# Fitting a helical minibinder to a Roadblock/LAMTOR2 domain

How do you cover exposed hydrophobic side chains when charged ones lie right beside them? Nonpolar groups gain from burial, while charges need water or a partner. That is the problem at this site on a Roadblock/LAMTOR2 domain-containing protein from Thermofilum sp. ex4484_82, which a 90-residue minibinder meets with its third and fourth helices.

Target sequence: MERFNEIKNFLQKESMNTTGVEAITLVSVEGLPLVSATSLKVDDVAVSAMTSAMLAIGEKASKELERGNLIKILVEGEKGYIVATQVNSSAILTVLTKKNVNLGLIFLKMKQLANKISNLLPKIS

Starting binder: MSKSEKIFELFLEKVKKSDSEEAKEFAKLLEEHPEEVREVYRLFAPHFRSIGEMFEAYLKQGDEEGTEYMKDVIARYLGRYVKRYLRERQ

In silico complex, binder last:
């Protein structure tokens, strides 16, 4: 079974099994989509580029304001959340959700998913 | 030759041998617009750094499935950049 098909299946399963999840995207740190599991009408290219930019700013802010290494970014909008975390040095995991969701569960599932994905990505250098 | 340029040449070799839709589409762009493809890659190389390095890592490991997947990711998005570049010059 292809390794990236396995990653896509993980994303699809979590999207289907977690109430309120509208998109899960694995993104390169430069903002290009690697793997996506989205409901309809989500532009994964735009999501990926914006998430990459936000994570870079968040990491810089966290370090310069002495909050430590970045763990995740949360954006709360009127219609839902964007949550992003770095998987490894090369990849970001991003989730879009509706407003009425269990954020604690979202954070836990993202951490578990990021760990599984990190084990499936190539080791760089 | 830079690491970015080395990865690009390895990518081009794989594209020419691949049967995937992404590779065929990119190969056509390369055939029709060879200078523009190279110029766009040069201009946007930083955007492709991580996916290029993942491609190279799989290639060095002999992981054909990972190599083919990352080749298709590169072909897809570099191809889009080339098409946009060509359209904007109209």
């Amino acid at each position: 079974m292809e390794r990236f098909n396995e990653i896509k299946n993980f994303l699809q399963k979590e999207s289907m099994n977690t109430t309120g999840v509208e998109a899960i995207t694995l993104v390169s740190v430069e903002g290009l989509p690697l793997v996506s599991a989205t409901s309809l009408k989500v532009d994964d290219v735009a999501v990926s580029a914006m998430t990459s930019a936000m994570l870079a700013i968040g990491e810089k802010a966290s370090k310069e304001l002495e909050r430590g290494n970045l763990i995740k970014i949360l954006v709360e909008g009127e219609k839902g959340y964007i949550v992003a975390t770095q998987v490894n040095s090369s990849a970001i995991l991003t989730v879009l959700t509706k407003k009425n969701v269990n954020l604690g569960l979202i954070f836990l599932k993202m951490k578990q998913l990021a760990n599984k994905i990190s084990n499936l990505l190539p080791k760089i250098s | 030759m830079s690491k970015s340029e080395k990865i690009f040449e390895l990518f081009l070799e794989k594209v020419k041998k691949s049967d995937s839709e992404e590779a065929k589409e990119f190969a056509k762009l390369l055939e029709e617009h060879p200078e523009e493809v190279r110029e766009v890659y040069r201009l946007f190389a930083p955007h492709f750094r991580s996916i290029g390095e993942m491609f190279e890592a799989y290639l060095k490991q002999g992981d054909e499935e990972g190599t083919e997947y990352m080749k298709d990711v590169i072909a897809r998005y570099l191809g889009r950049y080339v098409k946009r570049y060509l359209r904007e010059r109209q």

All structures and binding effects here are computed estimates that experiments would have to confirm. Each design mutates the reference, meaning the best binder so far, and is compared with it.

## Helix 3 and its neighbors

Design 1 changes Y to K at position 58 and E to Q at position 65. The binder's Y58 rests on target F4 and P122, and its E65 on target E2. Do these mutations leave affinity intact?

Result: No, predicted affinity drops sharply. The binder finds no reliable placement. Lysine may be repelled by the target's nearby R3, though either mutation could be responsible.

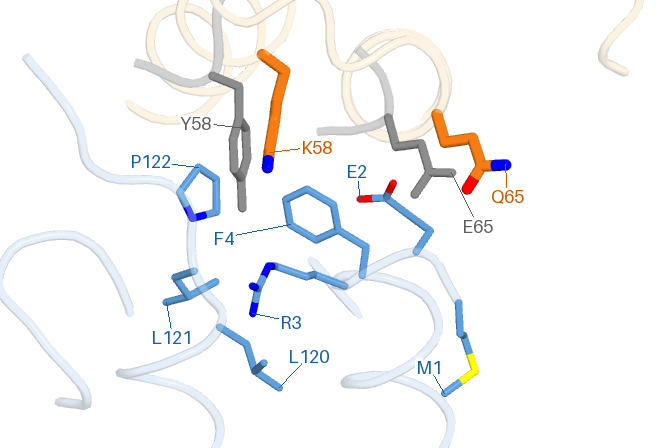
Y to K at position 58 and E to Q at position 65 near target E2, R3, F4 and P122, with old side chains gray, new ones orange and target residues blue. Throughout, dashed lines are the polar contacts of just the one model drawn; the description keeps to bonds found in a majority of the models.

Design 2 changes S to M at position 50 and I to D at position 51. The binder's S50 hydrogen-bonds to target E30 and touches S90; its I51 grazes target S28, L32 and L34. Which way would binding move?

Result: Most likely far downward, with no trustworthy model of the complex. Methionine lacks serine's hydroxyl, and aspartate brings a charge toward leucines, so both are plausible liabilities.

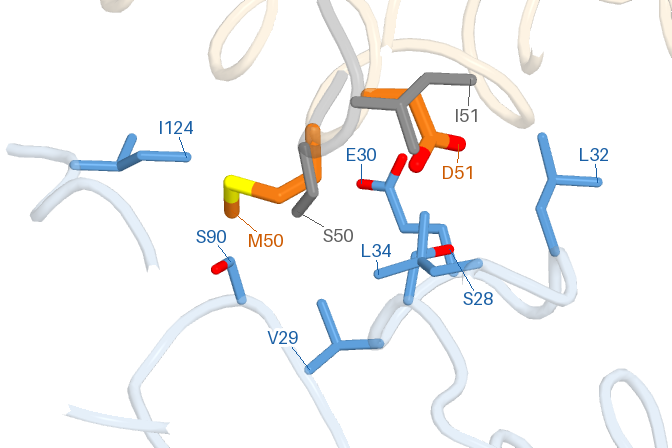
S to M at position 50 and I to D at position 51, beside target S28, E30, L32, L34 and S90.

Design 3 changes E to K at position 53 and Q to S at position 61. The binder's E53 lies against target I124, while its Q61 brushes target P122 and K123. What is the net effect?

Result: Essentially none is predicted, so the reference stays. Binder K53 still meets target I124, and S61 makes no lasting contact. The side chain's carbon stem probably matters more at 53 than its charge.

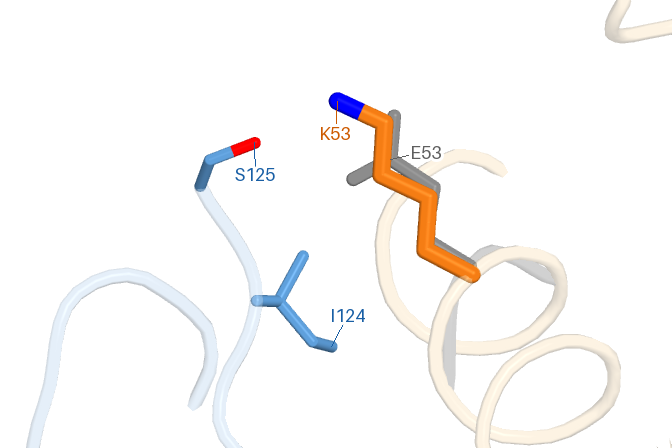
E to K at position 53, beside target I124 and S125.

Design 4 changes P to A at position 46 and F to Y at position 48. The binder's P46 skims target E30, and its F48 covers target L32. Is this a stronger binder or a weaker one?

Result: A weaker one, by prediction. Binder A46 loses touch with the target, while Y48 reaches both E30 and L32, and R49 gains a backbone hydrogen bond to E30. These added contacts do not explain the loss.

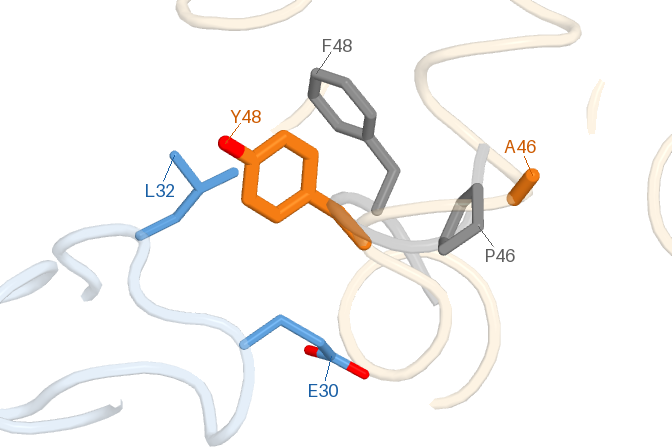
F to Y at position 48 and P to A at position 46, with target E30 and L32.

Design 5 changes M to N at position 54 and V to L at position 73. The binder's M54 spans target L34, S90 and P122; its V73 lightly meets target P33 and L34. How does affinity change?

Result: Predicted affinity falls. Binder L73 settles against target L34, but N54 trades methionine's partners for I124. A short polar amide probably covers this hydrophobic patch poorly, although the leucine may contribute.

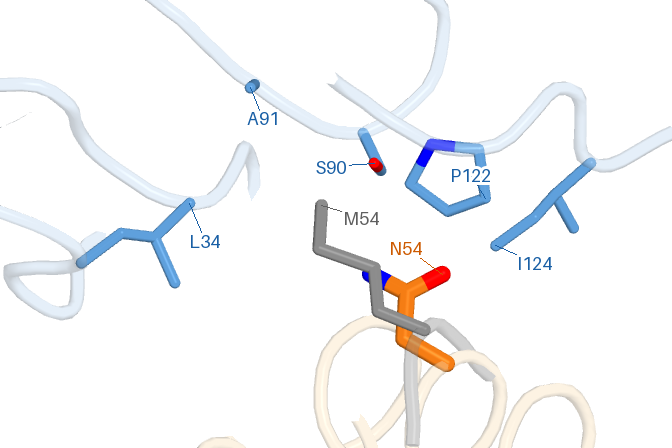
M to N at position 54, among target L34, S90, P122 and I124.

Design 6 changes F to M at position 48 and R to Y at position 80. The binder's F48 sits on target L32, and its R80 just reaches target V45. Does this reduce affinity?

Result: Yes, predicted affinity decreases steeply. Binder M48 only grazes target E30 and L32, and Y80 has no persistent partner. Losing the ring's broad cover of L32 may account for part of this.

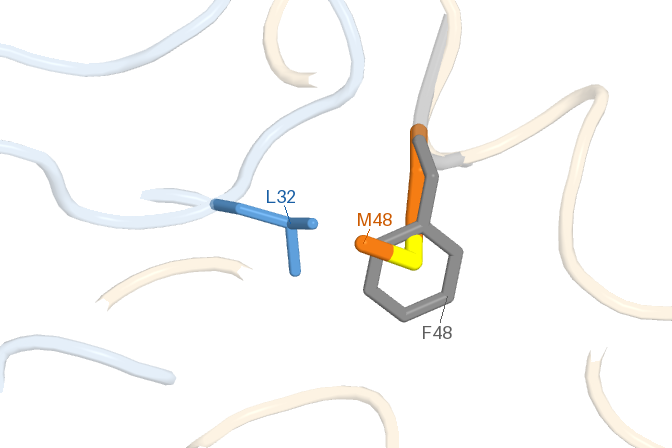
F to M at position 48, beside target L32.

Design 7 changes I to V at position 51 and E to L at position 53. The binder's I51 skims target S28, L32 and L34, and its E53 leans on target I124. Is affinity left intact?

Result: Predicted affinity actually increases, and both mutations enter the reference. Binder V51 nestles against target L32, while L53 keeps the I124 contact. Valine may fit more neatly and leucine may offer isoleucine a better nonpolar partner, but their shares cannot be separated.

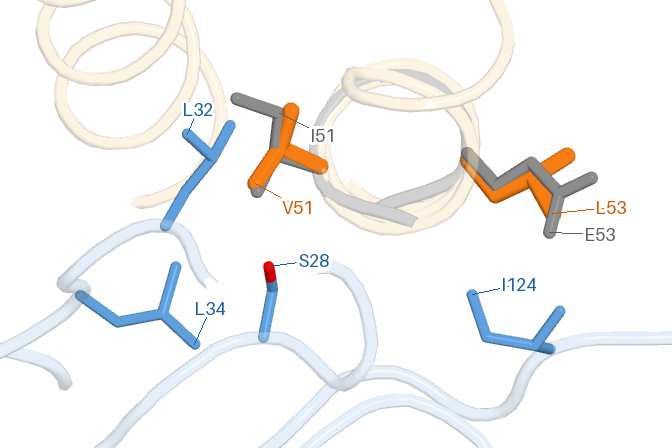
I to V at position 51 and E to L at position 53, with target S28, L32, L34 and I124.

## Around the target's F4 and L32

Design 8 changes Y to E at position 58 and Y to A at position 81. The binder's Y58 contacts target R3, F4 and P122, and its Y81 brushes target L32. Where would binding go?

Result: Probably nowhere; the prediction stays flat and the reference stands. Binder E58 retains target F4 and P122 and forms a salt bridge with R3, while A81 is out of contact. The charge pairing may compensate for the missing ring.

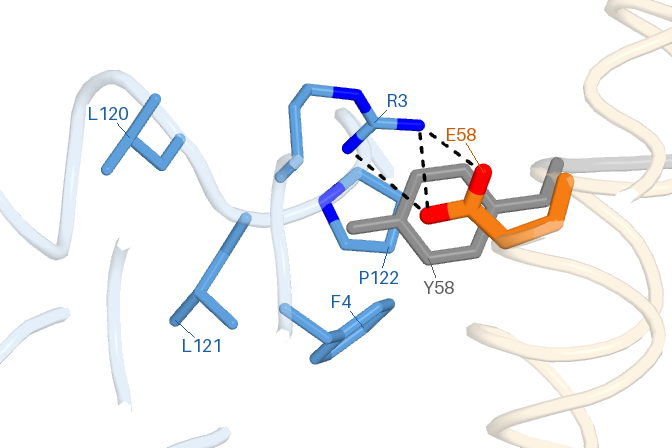
Y to E at position 58, near target R3, F4 and P122.

Design 9 changes H to F at position 47 and V to L at position 51. The binder's H47 lightly touches target E30 and L32, and its V51 presses on L32. What is the net effect?

Result: A large predicted loss. Binder F47 remains peripheral, while L51 now contacts target S28, L32 and L34. The contacts alone give no explanation, though leucine might crowd a spot that valine fits.

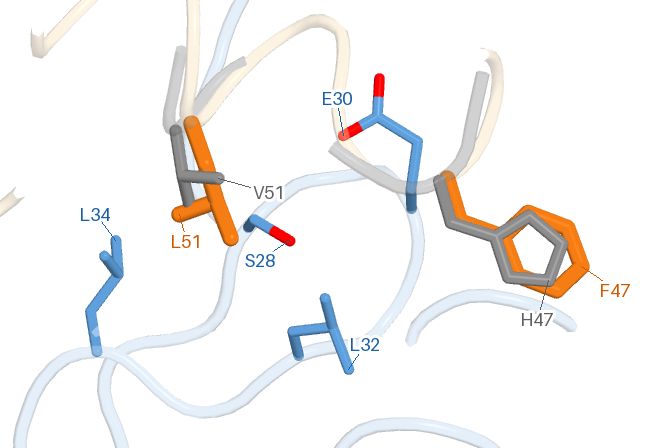
V to L at position 51 and H to F at position 47, with target S28, E30, L32 and L34.

Design 10 changes S to W at position 50 and Y to I at position 69. The binder's S50 hydrogen-bonds to target E30; its Y69 lies on target F4 and hydrogen-bonds to the L34 backbone. Stronger or weaker?

Result: Much weaker by prediction, with no dependable bound arrangement. Tryptophan is probably too large for serine's place, and isoleucine's side chain cannot hydrogen-bond. Either could be enough.

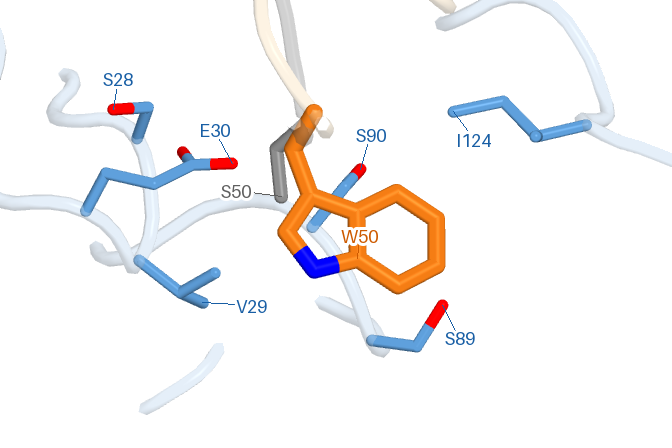
S to W at position 50, near target S28, V29, E30 and S90.

Design 11 changes F to L at position 48 and R to L at position 49. The binder's F48 covers target L32, and its R49 grazes target E30. What happens to affinity?

Result: Predicted affinity falls. Each new leucine only skims the old partner; binder V51 also loses its hold on target L32, and binder M54 on target S90. Hydrophobicity alone seems insufficient at 48, though removing a positive charge near E30 could also hurt.

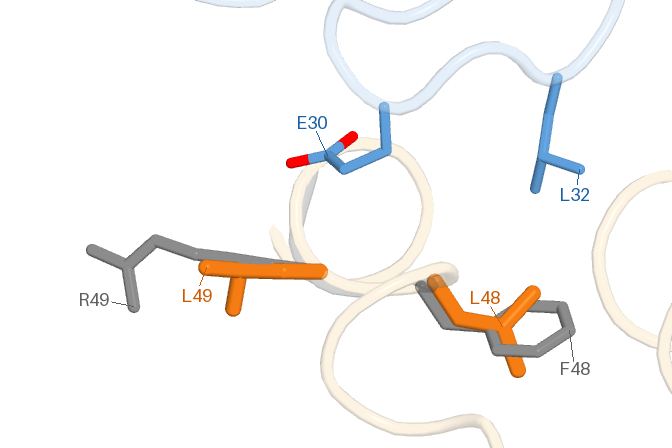
F to L at position 48 and R to L at position 49, beside target E30 and L32.

## The target's strand and flanking loops

Design 12 changes Y to H at position 69 and Y to N at position 77. The binder's Y69 touches target F4 and hydrogen-bonds to the L34 backbone; its Y77 rests on target L32 and P33. Does this reduce affinity?

Result: No, predicted affinity increases, and both mutations are carried forward. Binder H69 preserves both of tyrosine's interactions, and N77 keeps L32. Binder V73 and R80 now settle on target L34 and V45, respectively, suggesting that the smaller pair lets helix 4 sit closer.

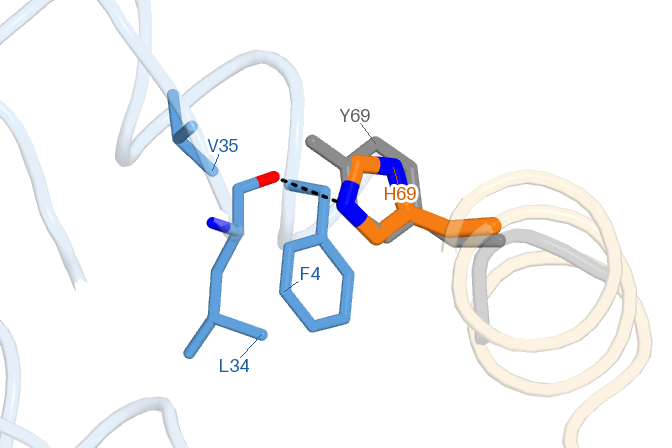
Y to H at position 69, with target F4, L34 and V35.

Design 13 changes F to H at position 48 and R to K at position 89. The binder's F48 lies on target L32, while its R89 has no regular contact. Does affinity stay intact?

Result: No, predicted affinity drops. Binder H48 touches target E30 and L32, and K89 remains uninvolved. The likelier cause is histidine, a more polar cover for leucine.

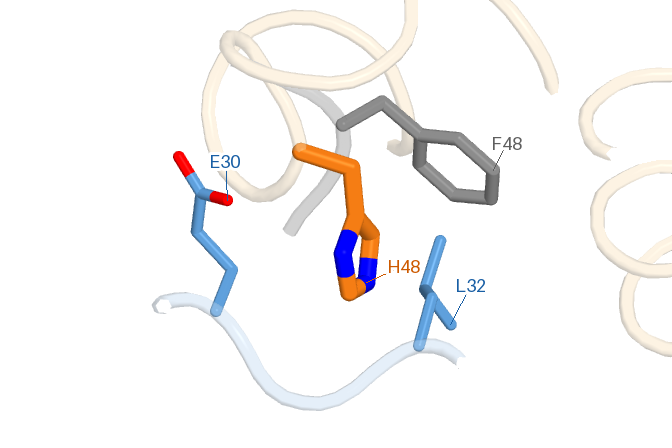
F to H at position 48, beside target E30 and L32.

Design 14 changes F to H at position 48 and S to T at position 50. The binder's F48 meets target L32, and its S50 hydrogen-bonds to target E30. Which direction would binding take?

Result: It is expected to stay about level, so neither mutation is kept. Binder H48 again touches target E30 and L32; T50 preserves the hydrogen bonds and adds contact with target S28. Comparison with design 13 suggests that threonine offsets histidine's cost, provided the lysine there was harmless.

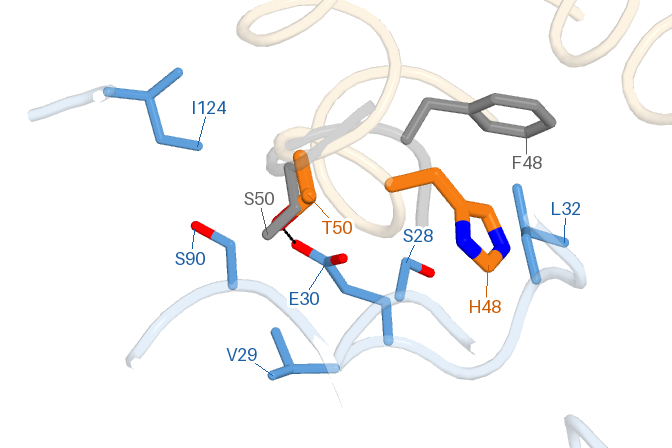
S to T at position 50 and F to H at position 48, with target S28, E30, L32 and S90.

Design 15 changes S to T at position 50 and Y to F at position 58. The binder's S50 hydrogen-bonds to target E30, and its Y58 rests on target F4 and P122. What is the net effect?

Result: A predicted gain, making this the reference. Binder T50 keeps the E30 bonds and touches target S28 and S90, while F58 contacts target R3, F4 and P122. Binder M54 shifts from target S90 to L121. Threonine's extra methyl plausibly fills a small gap, though phenylalanine may share the credit.

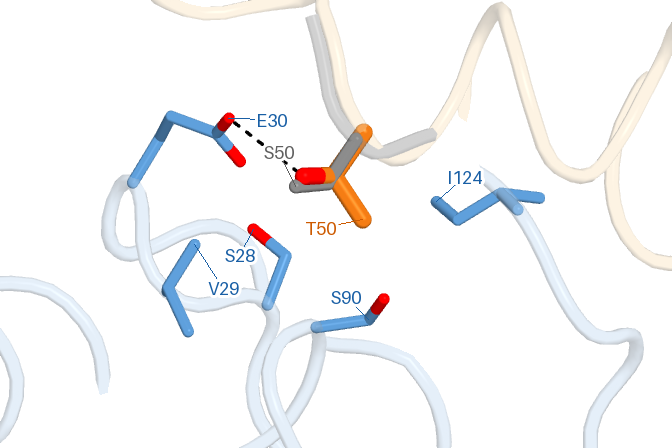
S to T at position 50, near target S28, E30 and S90.

Design 16 changes L to W at position 53 and V to W at position 73. The binder's L53 lies against target I124, and its V73 against target L34. Is the variant stronger or weaker?

Result: Far weaker in the prediction, which yields no credible docked structure, so the reference stays. One or both tryptophans probably overfill the available space.

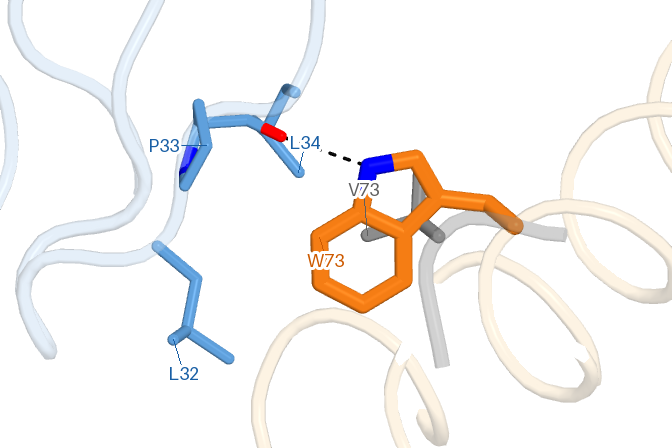
V to W at position 73, beside target L32, P33 and L34.

## What this target wants

Design 15 is the best overall, with a confidently modelled interface and far better predicted binding than the start. It differs by T50, V51, L53, F58, H69 and N77.

Final binder: MSKSEKIFELFLEKVKKSDSEEAKEFAKLLEEHPEEVREVYRLFAPHFRTVGLMFEAFLKQGDEEGTEHMKDVIARNLGRYVKRYLRERQ

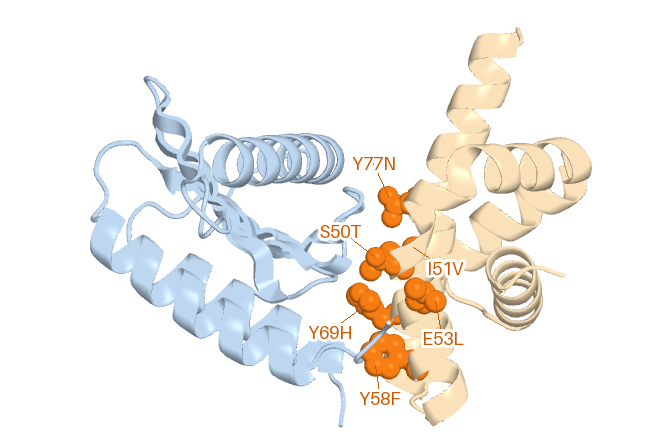
The final complex, with the target pale blue, the binder pale orange and side chains that differ from the start as orange spheres.

On binder helix 3, the predictions favor phenylalanine at 48 and compact valine at 51 against target L32, with a small hydroxyl residue at 50, preferably threonine, for target E30. They favor methionine at 54 across target L34, L121 and P122, and leucine at 53 beside target I124. Position 58 suits phenylalanine against target F4 and P122, although glutamate paired with target R3 appears tolerable.

Further along, binder D63 keeps a salt bridge to target R3, and binder E65 hydrogen-bonds to the target's N-terminal backbone. Helix 4 appears to prefer modest side chains: histidine at 69 to bond with the target's L34 backbone, valine at 73 and asparagine at 77.

The predictions argue against bulk at 50 and 73, leucine or aspartate at 51, a short polar residue at 54, lysine at 58 and replacing F48. Because mutations came in pairs, each preference is an inference, but together they favor close fit and preserved hydrogen bonds over simply adding contacts.